Antibody replacements against a Vibrio transcriptional regulator

The target is a transcriptional regulator from Vibrio: MNQSILFSDQVTWDDTTEMVEFHAHQSGMLIVCLVSLEKLAQLAYQKEVAKHEAVAIFDSVRFDIEEIAEALIEDESFDEQGKIIIR

The starting antibody Fv, numbered sequentially along each chain, is: VH: QVQLVESGPEMRKPGESLKISCKTSGYTFTRFGIAWVRQLPGKGLQWMGIIAPHLFFERYHPSVQGHVTMSTDSSLTTAYLQWSSLKASDTGIYYCARTGRDDYGRSYLDSWGQGTLVTVSS VL: DIQLTQSPDSLAVSLGERATINCKSSQSLYSLRFGKDRFAWYQHKSGQPPKLLFFWNSNRASGVSDRFSGSGSGTDFTLTIDNLQAEDVALYYCQHNPGLRYNFGQGTKLEIK

Here is the predicted structure of the unmutated complex.
Amino acid sequence: MNQSILFSDQVTWDDTTEMVEFHAHQSGMLIVCLVSLEKLAQLAYQKEVAKHEAVAIFDSVRFDIEEIAEALIEDESFDEQGKIIIR
Amino acid sequence: QVQLVESGPEMRKPGESLKISCKTSGYTFTRFGIAWVRQLPGKGLQWMGIIAPHLFFERYHPSVQGHVTMSTDSSLTTAYLQWSSLKASDTGIYYCARTGRDDYGRSYLDSWGQGTLVTVSS
Amino acid sequence: DIQLTQSPDSLAVSLGERATINCKSSQSLYSLRFGKDRFAWYQHKSGQPPKLLFFWNSNRASGVSDRFSGSGSGTDFTLTIDNLQAEDVALYYCQHNPGLRYNFGQGTKLEIK
């Protein structure tokens, strides 16, 4: 089985965590990834990112976020719920 | 022209602190990562970690996690590697290297510093 | 845990002949995300910093002689040096990047016979 990490195009806002949710797949396993507004602001070189612009900003810096997520997945740096959290 | 110039050779005793530097020029510092790679006596190249200012992210190899700290100063276009407490087993040559940057990520190290010899002995 | 194993550990080759260095990985290095092998070769001459030879397996770095070639795919990779010259005496390392980390093989020492 190929162990490459692939990312889904779908990106959504998660009201519960107040983060942007995106997904990765590895060896047939779904991996839930979350990125904070603070991290989005850092990557986009902005003072802050509002909820309503979070998905658009994510798309503009998607390559960088996916690079971080890939690194964390390779390290097996999952939280207690099996998710990747990028803050 | 891309250049990475490391600080000069260092002599220390076990338990002492040390901070070495990697001054860069010829490119936009904040758009590339800096990896640290060491060569211990009689050993091959060993990746120690990467600091990526463009990602606000850093990773350490498990063998040096908690033992060394990487940092950068973007205004000085300089990366640093530091120990709070050196061990004799830290004796070796320490290279900084710039990550490549292309549409496919940072898969290689395209420019290297000349290396810093660190000698730790009683 | 992807391990890179180089062979041989050292070799001696006559001037003008062909040197062949192999690198084998414990798992495929092909990235479906990028459609390429995440693999590189480096040359490390005594008294000098390491030098990139090939990236993405067979893409030649600037200033690398056409006597050098990189080939292979997946788990088996080969560095070939044709018409061996004295200046080719060095340690050679393969390297894999599984995402913001840089795993090196143990190195292969090349000498003139």
């Amino acid at each position: 089985m190929n162990q490459s990490i692939l990312f889904s195009d779908q990106v959504t806002w998660d009201d519960t965590t107040e983060m942007v949710e995106f997904h990765a797949h590895q060896s047939g396993m779904l991996i839930v990834c979350l990125v904070s507004l603070e991290k989005l602001a850092q990557l986009a070189y902005q003072k802050e990112v509002a909820k309503h612009e979070a998905v658009a900003i994510f798309d503009s810096v998607r390559f960088d976020i996916e690079e971080i997520a890939e690194a964390l997945i390779e390290d097996e740096s999952f939280d207690e719920q099996g998710k990747i959290i990028i803050r | 022209q891309v250049q990475l110039v490391e600080s000069g050779p260092e002599m220390r005793k076990p338990g002492e602190s040390l901070k070495i530097s990697c001054k860069t020029s010829g490119y936009t510092f904040t758009r590339f990562g800096i990896a640290w790679v060491r060569q211990l006596p009689g050993k091959g190249l060993q990746w120690m970690g990467i600091i990526a200012p463009h990602l606000f992210f850093e990773r350490y190899h498990p063998s040096v996690q908690g033992h060394v700290t990487m940092s950068t100063d973007s205004s000085l276009t300089t990366a640093y590697l530091q120990w709070s407490s050196l061990k004799a087993s830290d004796t070796g040559i320490y290279y900084c290297a710039r990550t490549g940057r292309d549409d496919y990520g940072r898969s290689y190290l395209d420019s290297w510093g000349q290396g810093t010899l660190v000698t730790v002995s009683s | 845990d992807i391990q890179l194993t180089q062979s041989p550990d050292s070799l001696a080759v006559s001037l003008g002949e062909r040197a062949t260095i192999n690198c084998k990985s414990s798992q495929s290095l092909y990235s479906l995300r990028f459609g390429k092998d995440r693999f590189a070769w480096y040359q490390h001459k005594s008294g000098q910093p390491p030098k990139l030879l090939f990236f993405w397996n067979s893409n030649r770095a600037s200033g690398v002689s056409d006597r050098f070639s990189g080939s292979g795919s997946g788990t088996d990779f080969t560095l070939t040096i044709d018409n061996l010259q004295a200046e080719d005496v060095a340690l050679y390392y393969c390297q894999h990047n599984p995402g913001l980390r840089y795993n090196f093989g143990q190195g292969t020492k090349l000498e003139i016979k």

All structures and effects described here come from computation rather than experiment.

What happens when L:R101→K shortens a basic side chain in CDR-L3?

Result: The predicted effect is neutral, so the starting design remains the template, the best design so far. The arginine forms a salt bridge with target D75 (only antibody residues take a prefix, H: for heavy and L: for light). Lysine hardly reaches D75, but H:R59 gains a hydrogen bond to the A71 backbone, which may compensate.

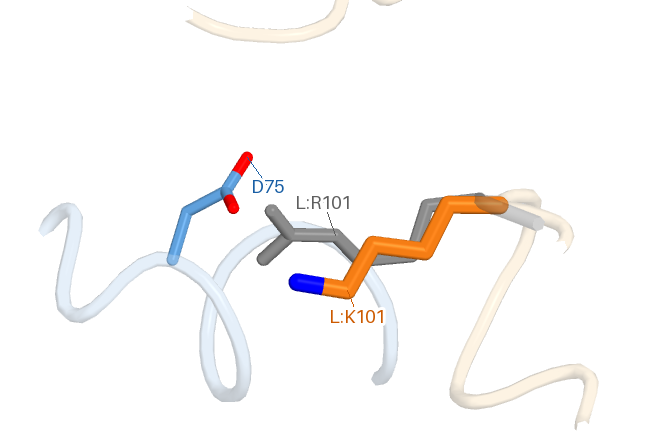
L:R101→K near target D75, with the old side chain gray, the new one orange and the target blue. Only one of the repeated predictions is pictured each time, with dashes for its possible hydrogen bonds; the text goes by what most predictions agree on, which may be fewer bonds.

What does L:N59→T do in CDR-L2?

Result: Predicted binding is about the same, and the template stays. Neither residue keeps contact with the target, and a new salt bridge between H:R101 and D64 brings no net benefit.

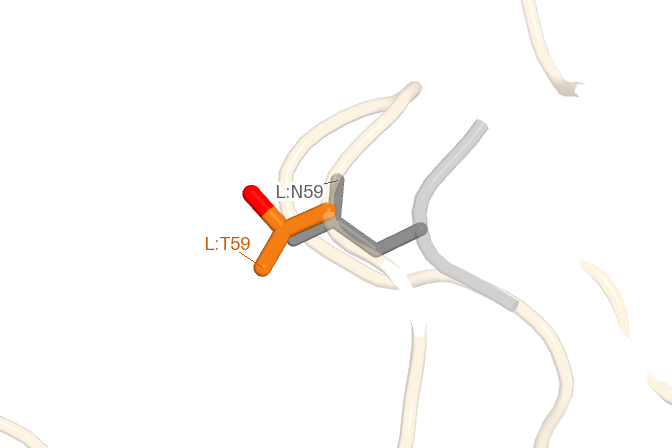
L:N59→T, with no target residue close enough to draw.

How does removing a CDR-L1 hydroxyl with L:Y30→F affect the complex?

Result: The modelled interaction holds steady, and tyrosine is kept. Its backbone hydrogen bond with S4 fades to a glancing contact, perhaps offset by L:F34 settling against F63.

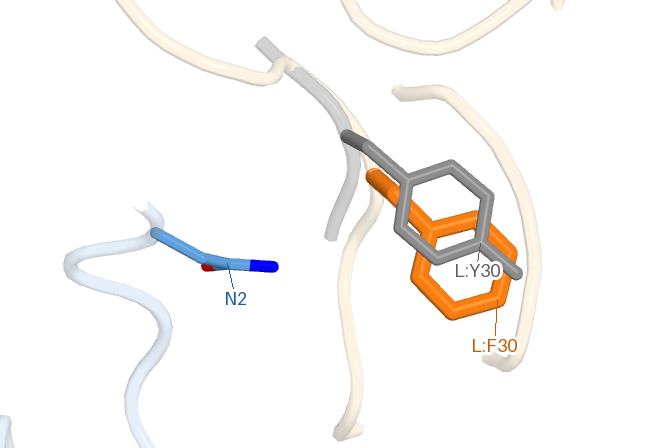
L:Y30→F beside target N2.

What follows from H:L55→Q in CDR-H2?

Result: This candidate is predicted to bind far more weakly and is dropped. Leucine rests against D64, E67 and I68 and makes a backbone hydrogen bond with K39. With glutamine, the antibody cannot be placed reliably. A polar amide probably suits I68 and the carbon stems of the nearby acids poorly.

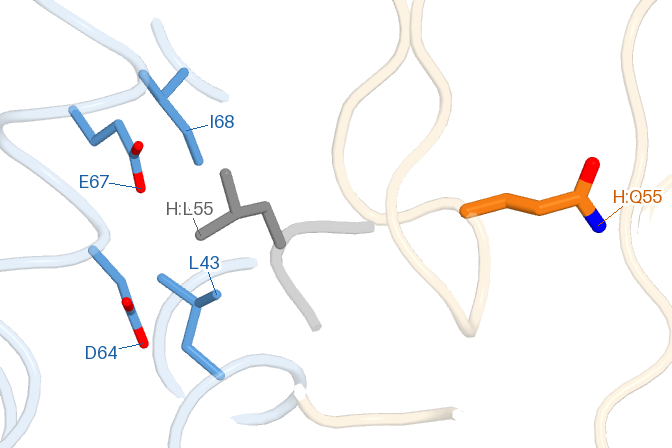
H:L55→Q laid onto the template's pose, among target L43, D64, E67 and I68.

How do H:H54→Y in CDR-H2, H:D103→R in CDR-H3 and L:S31→N in CDR-L1 fare together?

Result: The modelled interaction gets stronger, and all three enter the template. Their contacts are marginal before and after: H:54 lies near L43, Y45, D64 and E67, H:103 near F63, and L:31 near S4 and now E70. L:R33 stops leaning on E66. These contacts do not explain the gain. Trading an acid for a base may suit this acidic surface, but no replacement can be credited individually.

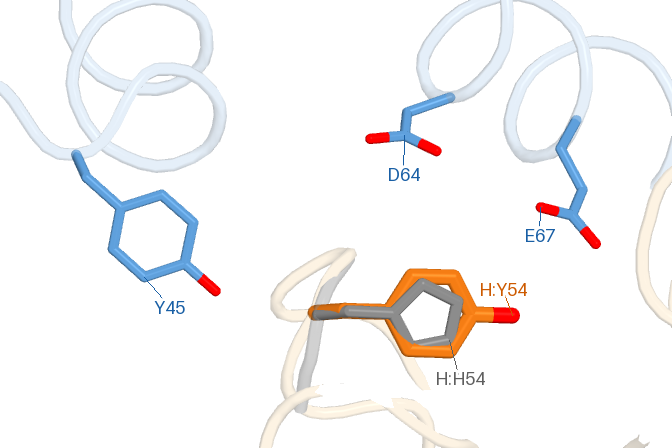
H:H54→Y near target Y45, D64 and E67.

What comes of pairing H:L55→F with L:R33→N in CDR-L1?

Result: The pair is predicted to destabilize the complex greatly and is discarded. Phenylalanine trades contact with E67 for L43, while H:F56 loses its backbone hydrogen bond with K39 and H:F57 leaves L72. Asparagine still meets F7 but gives up the arginine's salt bridge to E70. A disturbed CDR-H2, the missing charge or both could be responsible, and new salt bridges from CDR-H3 to D64 do not make up the loss.

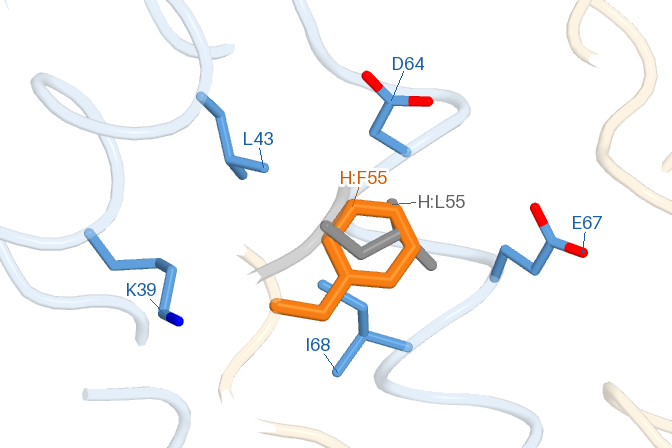
H:L55→F among target K39, L43, D64, E67 and I68.

What if CDR-L1 takes both L:L32→T and L:R33→K?

Result: The predicted effect is negative, so the template is unchanged. Threonine keeps the backbone hydrogen bond with S4 but lacks leucine's close fit against N2 and S4. Lysine pairs with E66, abandoning the arginine's contacts with F7 and E70. The smaller side chains seem to cover the target's N-terminal loop less well.

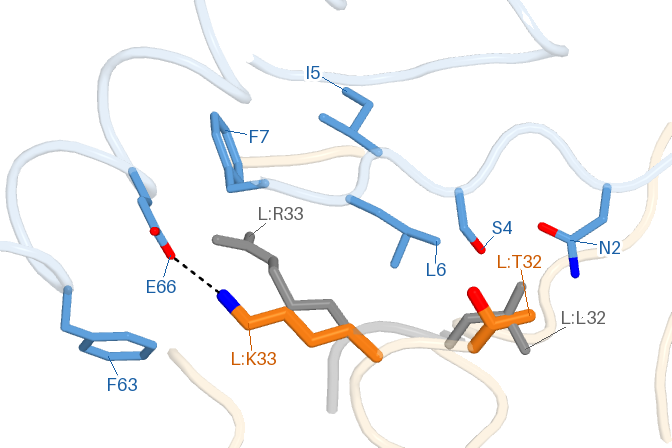
L:L32→T and L:R33→K with target N2, S4, I5, L6, F7, F63 and E66.

How does the complex respond to H:G105→P in CDR-H3 with L:F34→M in CDR-L1?

Result: Predicted binding hardly moves, and neither is adopted. Both original residues lack lasting target contact, as does methionine, while proline just brushes E67. H:Y104 comes to rest on E66 and E67 as L:R33 lets go of F7 and E70, changes that may cancel.

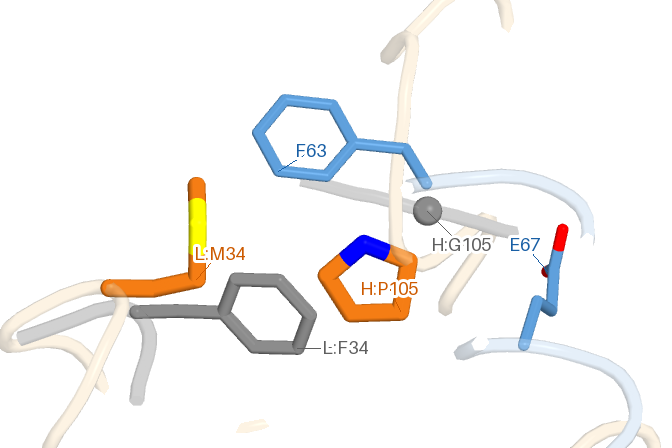
H:G105→P and L:F34→M with target F63 and E67.

What is the effect of combining H:L55→W, H:Y104→I in CDR-H3 and L:P98→N in CDR-L3?

Result: This candidate is predicted to bind about as tightly as the template, which stays. Tryptophan preserves leucine's contacts and adds a hydrogen bond to D64, so a large ring can fit here. Isoleucine loses tyrosine's faint contact with F63, and asparagine hydrogen bonds to the backbone of E74, a residue proline only grazes. The pose shifts, bringing CDR-H3 salt bridges to D64 and E70 but separating L:L32 from S4 and H:F57 from A71, apparently an even trade.

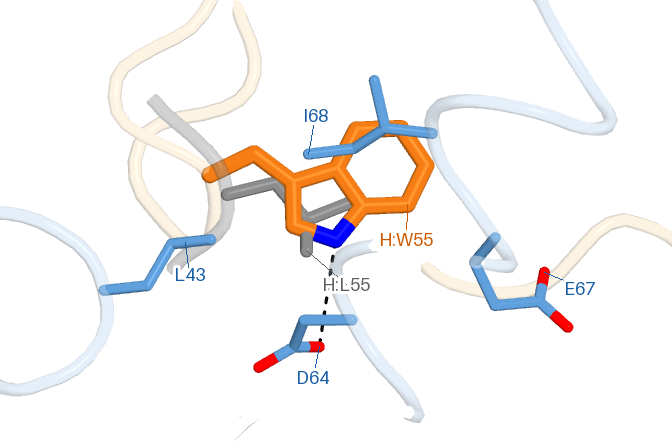
H:L55→W among target L43, D64, E67 and I68.

Where do H:L55→F, H:R103→H and L:L32→F lead?

Result: The modelled interaction gets much weaker, and the candidate is set aside. H:F55 again exchanges E67 for L43, and H:F56 again loses its bond with K39. Histidine, like arginine, only skims F63. L:F32 loses leucine's hold on N2 and S4, and neighbouring L:R33 parts from E70. The damage may come from both CDR-H2 and CDR-L1.

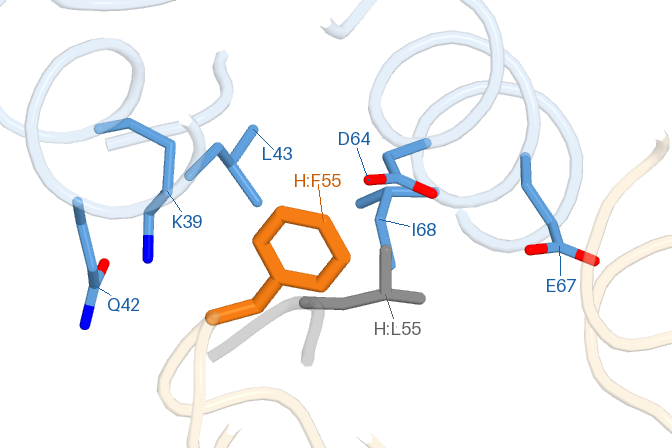
H:L55→F among target K39, Q42, L43, D64, E67 and I68.

What about H:L55→Q alongside H:D102→E in CDR-H3 and L:F34→Y?

Result: The set is predicted to diminish binding sharply and is rejected. No dependable bound arrangement emerges. In the template, H:D102 and L:F34 do not engage the target, whereas H:L55 lies against D64, E67 and I68. Glutamine is the likely cause, since it has the same effect alone.

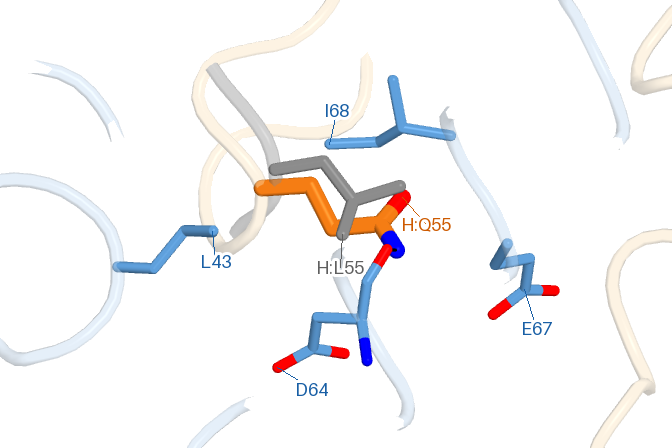
H:L55→Q with target L43, D64, E67 and I68.

What does removing a CDR-H3 charge with H:R101→Q do?

Result: It is predicted to boost binding and joins the template. Neither the template's arginine nor the glutamine makes persistent contact with the target, but H:F56 now lies against Y45. The benefit is presumably indirect, perhaps through the way the loops settle.

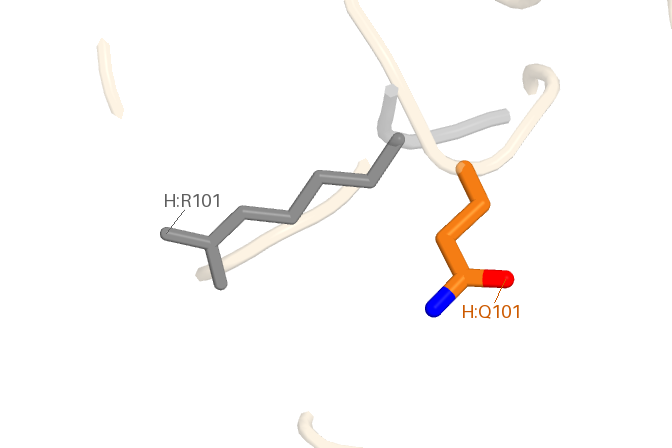
H:R101→Q, with no target residue near enough to show.

How does H:T99→H in CDR-H3 fare with L:R101→K?

Result: The pair is predicted to stabilize the complex, and both are carried forward. Histidine hydrogen bonds to E67, where threonine has no regular partner. Lysine forms a salt bridge with E74, replacing arginine's loose approach to E74 and D75. The gain comes even though H:D102 now sits near the like charges of E67 and E70. Lysine alone is neutral in the starting design, which hints at a role for histidine, but the background has since changed.

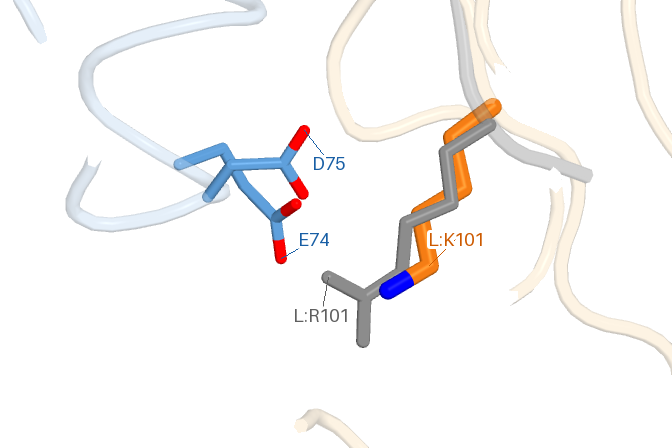
L:R101→K beside target E74 and D75.

What happens with H:F56→Y in CDR-H2, L:Y30→Q and L:K101→P?

Result: The predicted effect is strongly negative, and the template stands. There, H:F56 nestles against Q42, L43 and Y45, L:Y30 makes backbone hydrogen bonds with N2 and S4, and L:K101 pairs with E74. The candidate has no trustworthy pose, so the cause is unclear, although proline cannot supply that salt bridge.

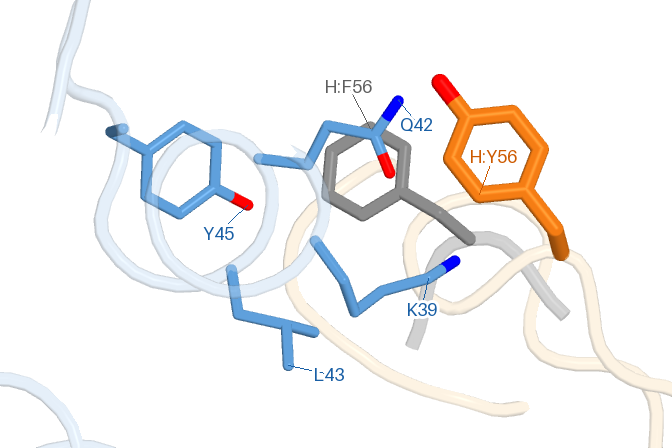
H:F56→Y with target K39, Q42, L43 and Y45.

And if H:Y54→F and H:F57→Y in CDR-H2 accompany L:G99→R in CDR-L3?

Result: The antibody is predicted to bind much more weakly, so none is kept. Its placement is too uncertain to read contacts from. Phenylalanine lacks the hydroxyl with which H:Y54 now bonds to E67. Tyrosine brings a polar group to where H:F57 meets nonpolar I68, A71 and L72, and arginine adds bulk where glycine sits just beside E70 and A71. Any of these could contribute.

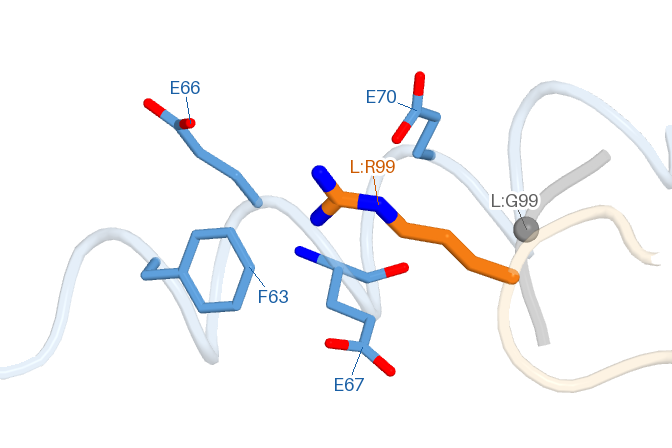
L:G99→R with target F63, E66, E67 and E70.

What do H:F56→Y and the CDR-L1 replacement L:R38→E do together?

Result: They are predicted to destabilize the complex severely and are dropped. Tyrosine retains K39 and Q42 but loses phenylalanine's contacts with L43 and Y45. Glutamate puts a negative charge beside E70, where arginine forms a salt bridge. Both repulsion and a poorer ring fit are plausible, and this candidate cannot separate them.

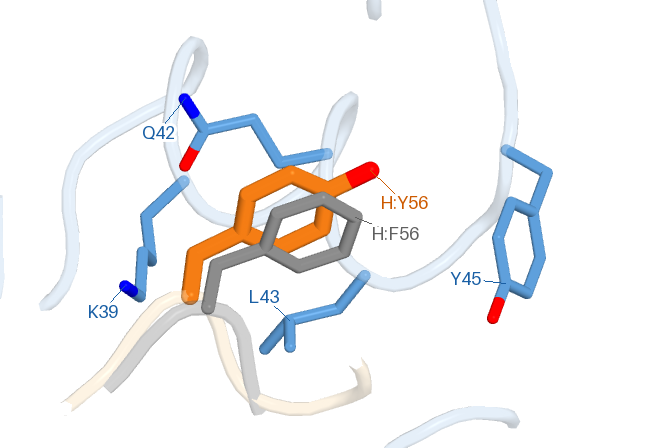
H:F56→Y beside target K39, Q42, L43 and Y45.

How does H:R59→Q in CDR-H2 combine with L:S28→P and L:Y30→L in CDR-L1?

Result: The modelled interaction is essentially unchanged, and so the template remains. Glutamine keeps the hydrogen bond to the A71 backbone and touches D75, but forfeits the salt bridges to E74 and D75. Proline, like serine, scarcely meets N2, and leucine preserves the backbone bonds with N2 and S4. New hydrogen bonds from L:Q27 to Q3 and from L:K101 to the E74 backbone may compensate.

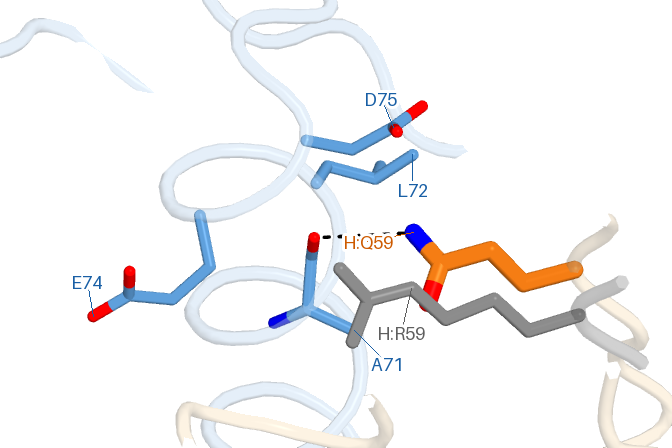
H:R59→Q near target A71, L72, E74 and D75.

What if H:R59→Q and L:Y30→L come with L:R38→K instead?

Result: The predicted effect is again neutral, and the template is retained. Glutamine and leucine behave as before, and L:Q27 and L:K101 gain the same bonds. Lysine falls short of arginine's salt bridge with E70, suggesting that this bridge is dispensable here, at least while the position stays positive.

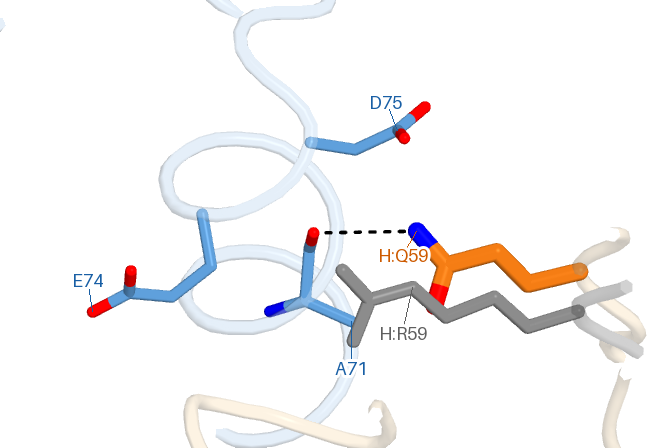
H:R59→Q near target A71, E74 and D75.

The best design overall carries H:H54→Y, H:T99→H, H:R101→Q, H:D103→R, L:S31→N and L:R101→K. It is predicted to bind far more tightly than the starting antibody, with a confidently modelled interface.

Its sequence is: VH: QVQLVESGPEMRKPGESLKISCKTSGYTFTRFGIAWVRQLPGKGLQWMGIIAPYLFFERYHPSVQGHVTMSTDSSLTTAYLQWSSLKASDTGIYYCARHGQDRYGRSYLDSWGQGTLVTVSS VL: DIQLTQSPDSLAVSLGERATINCKSSQSLYNLRFGKDRFAWYQHKSGQPPKLLFFWNSNRASGVSDRFSGSGSGTDFTLTIDNLQAEDVALYYCQHNPGLKYNFGQGTKLEIK

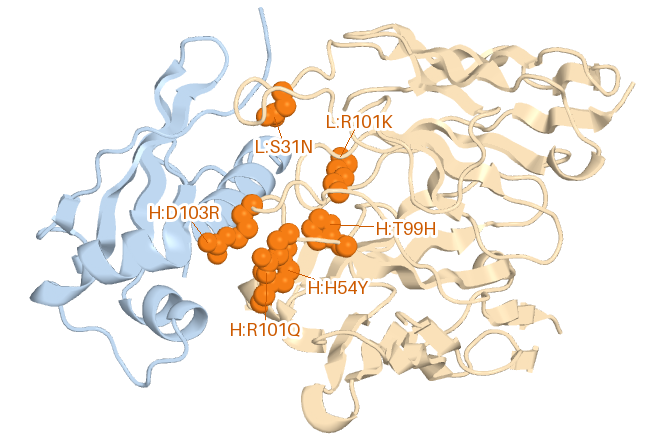
The whole final complex, with the target pale blue, the antibody pale orange and side chains that differ from the start as orange spheres.

What does this target want from a binder?

The predictions favor a hydrophobic CDR-H2 patch against the target's helices: H:L55 on D64, E67 and I68, H:F56 on Q42, L43 and Y45, and H:F57 on I68, A71 and L72. L:L100 adds nonpolar contact with E67 and A71. Tryptophan is tolerated at H:55 in one combination, while both candidates with phenylalanine there fare badly. At the target's N-terminal loop, the predictions favor leucine at L:32 and arginine at L:33, whereas L:30 accepts tyrosine, phenylalanine or leucine.

Around these patches, the target's acids are met by hydrogen bond donors and positive side chains: H:Y54 and H:H99 at E67, L:R33 and L:R38 at E70, L:K101 at E74, and H:R59 at E74 and D75. Some of these salt bridges can be traded for other contacts, and more positive charge is not always favored, since glutamine does better than arginine at H:101.

The clearest thing to avoid is glutamine at H:55. On the weaker evidence of combined replacements, the predictions also disfavor tyrosine at H:56 or H:57, an acid at L:38, and changes at L:32 and L:33 that loosen their hold on the N-terminal loop and E70.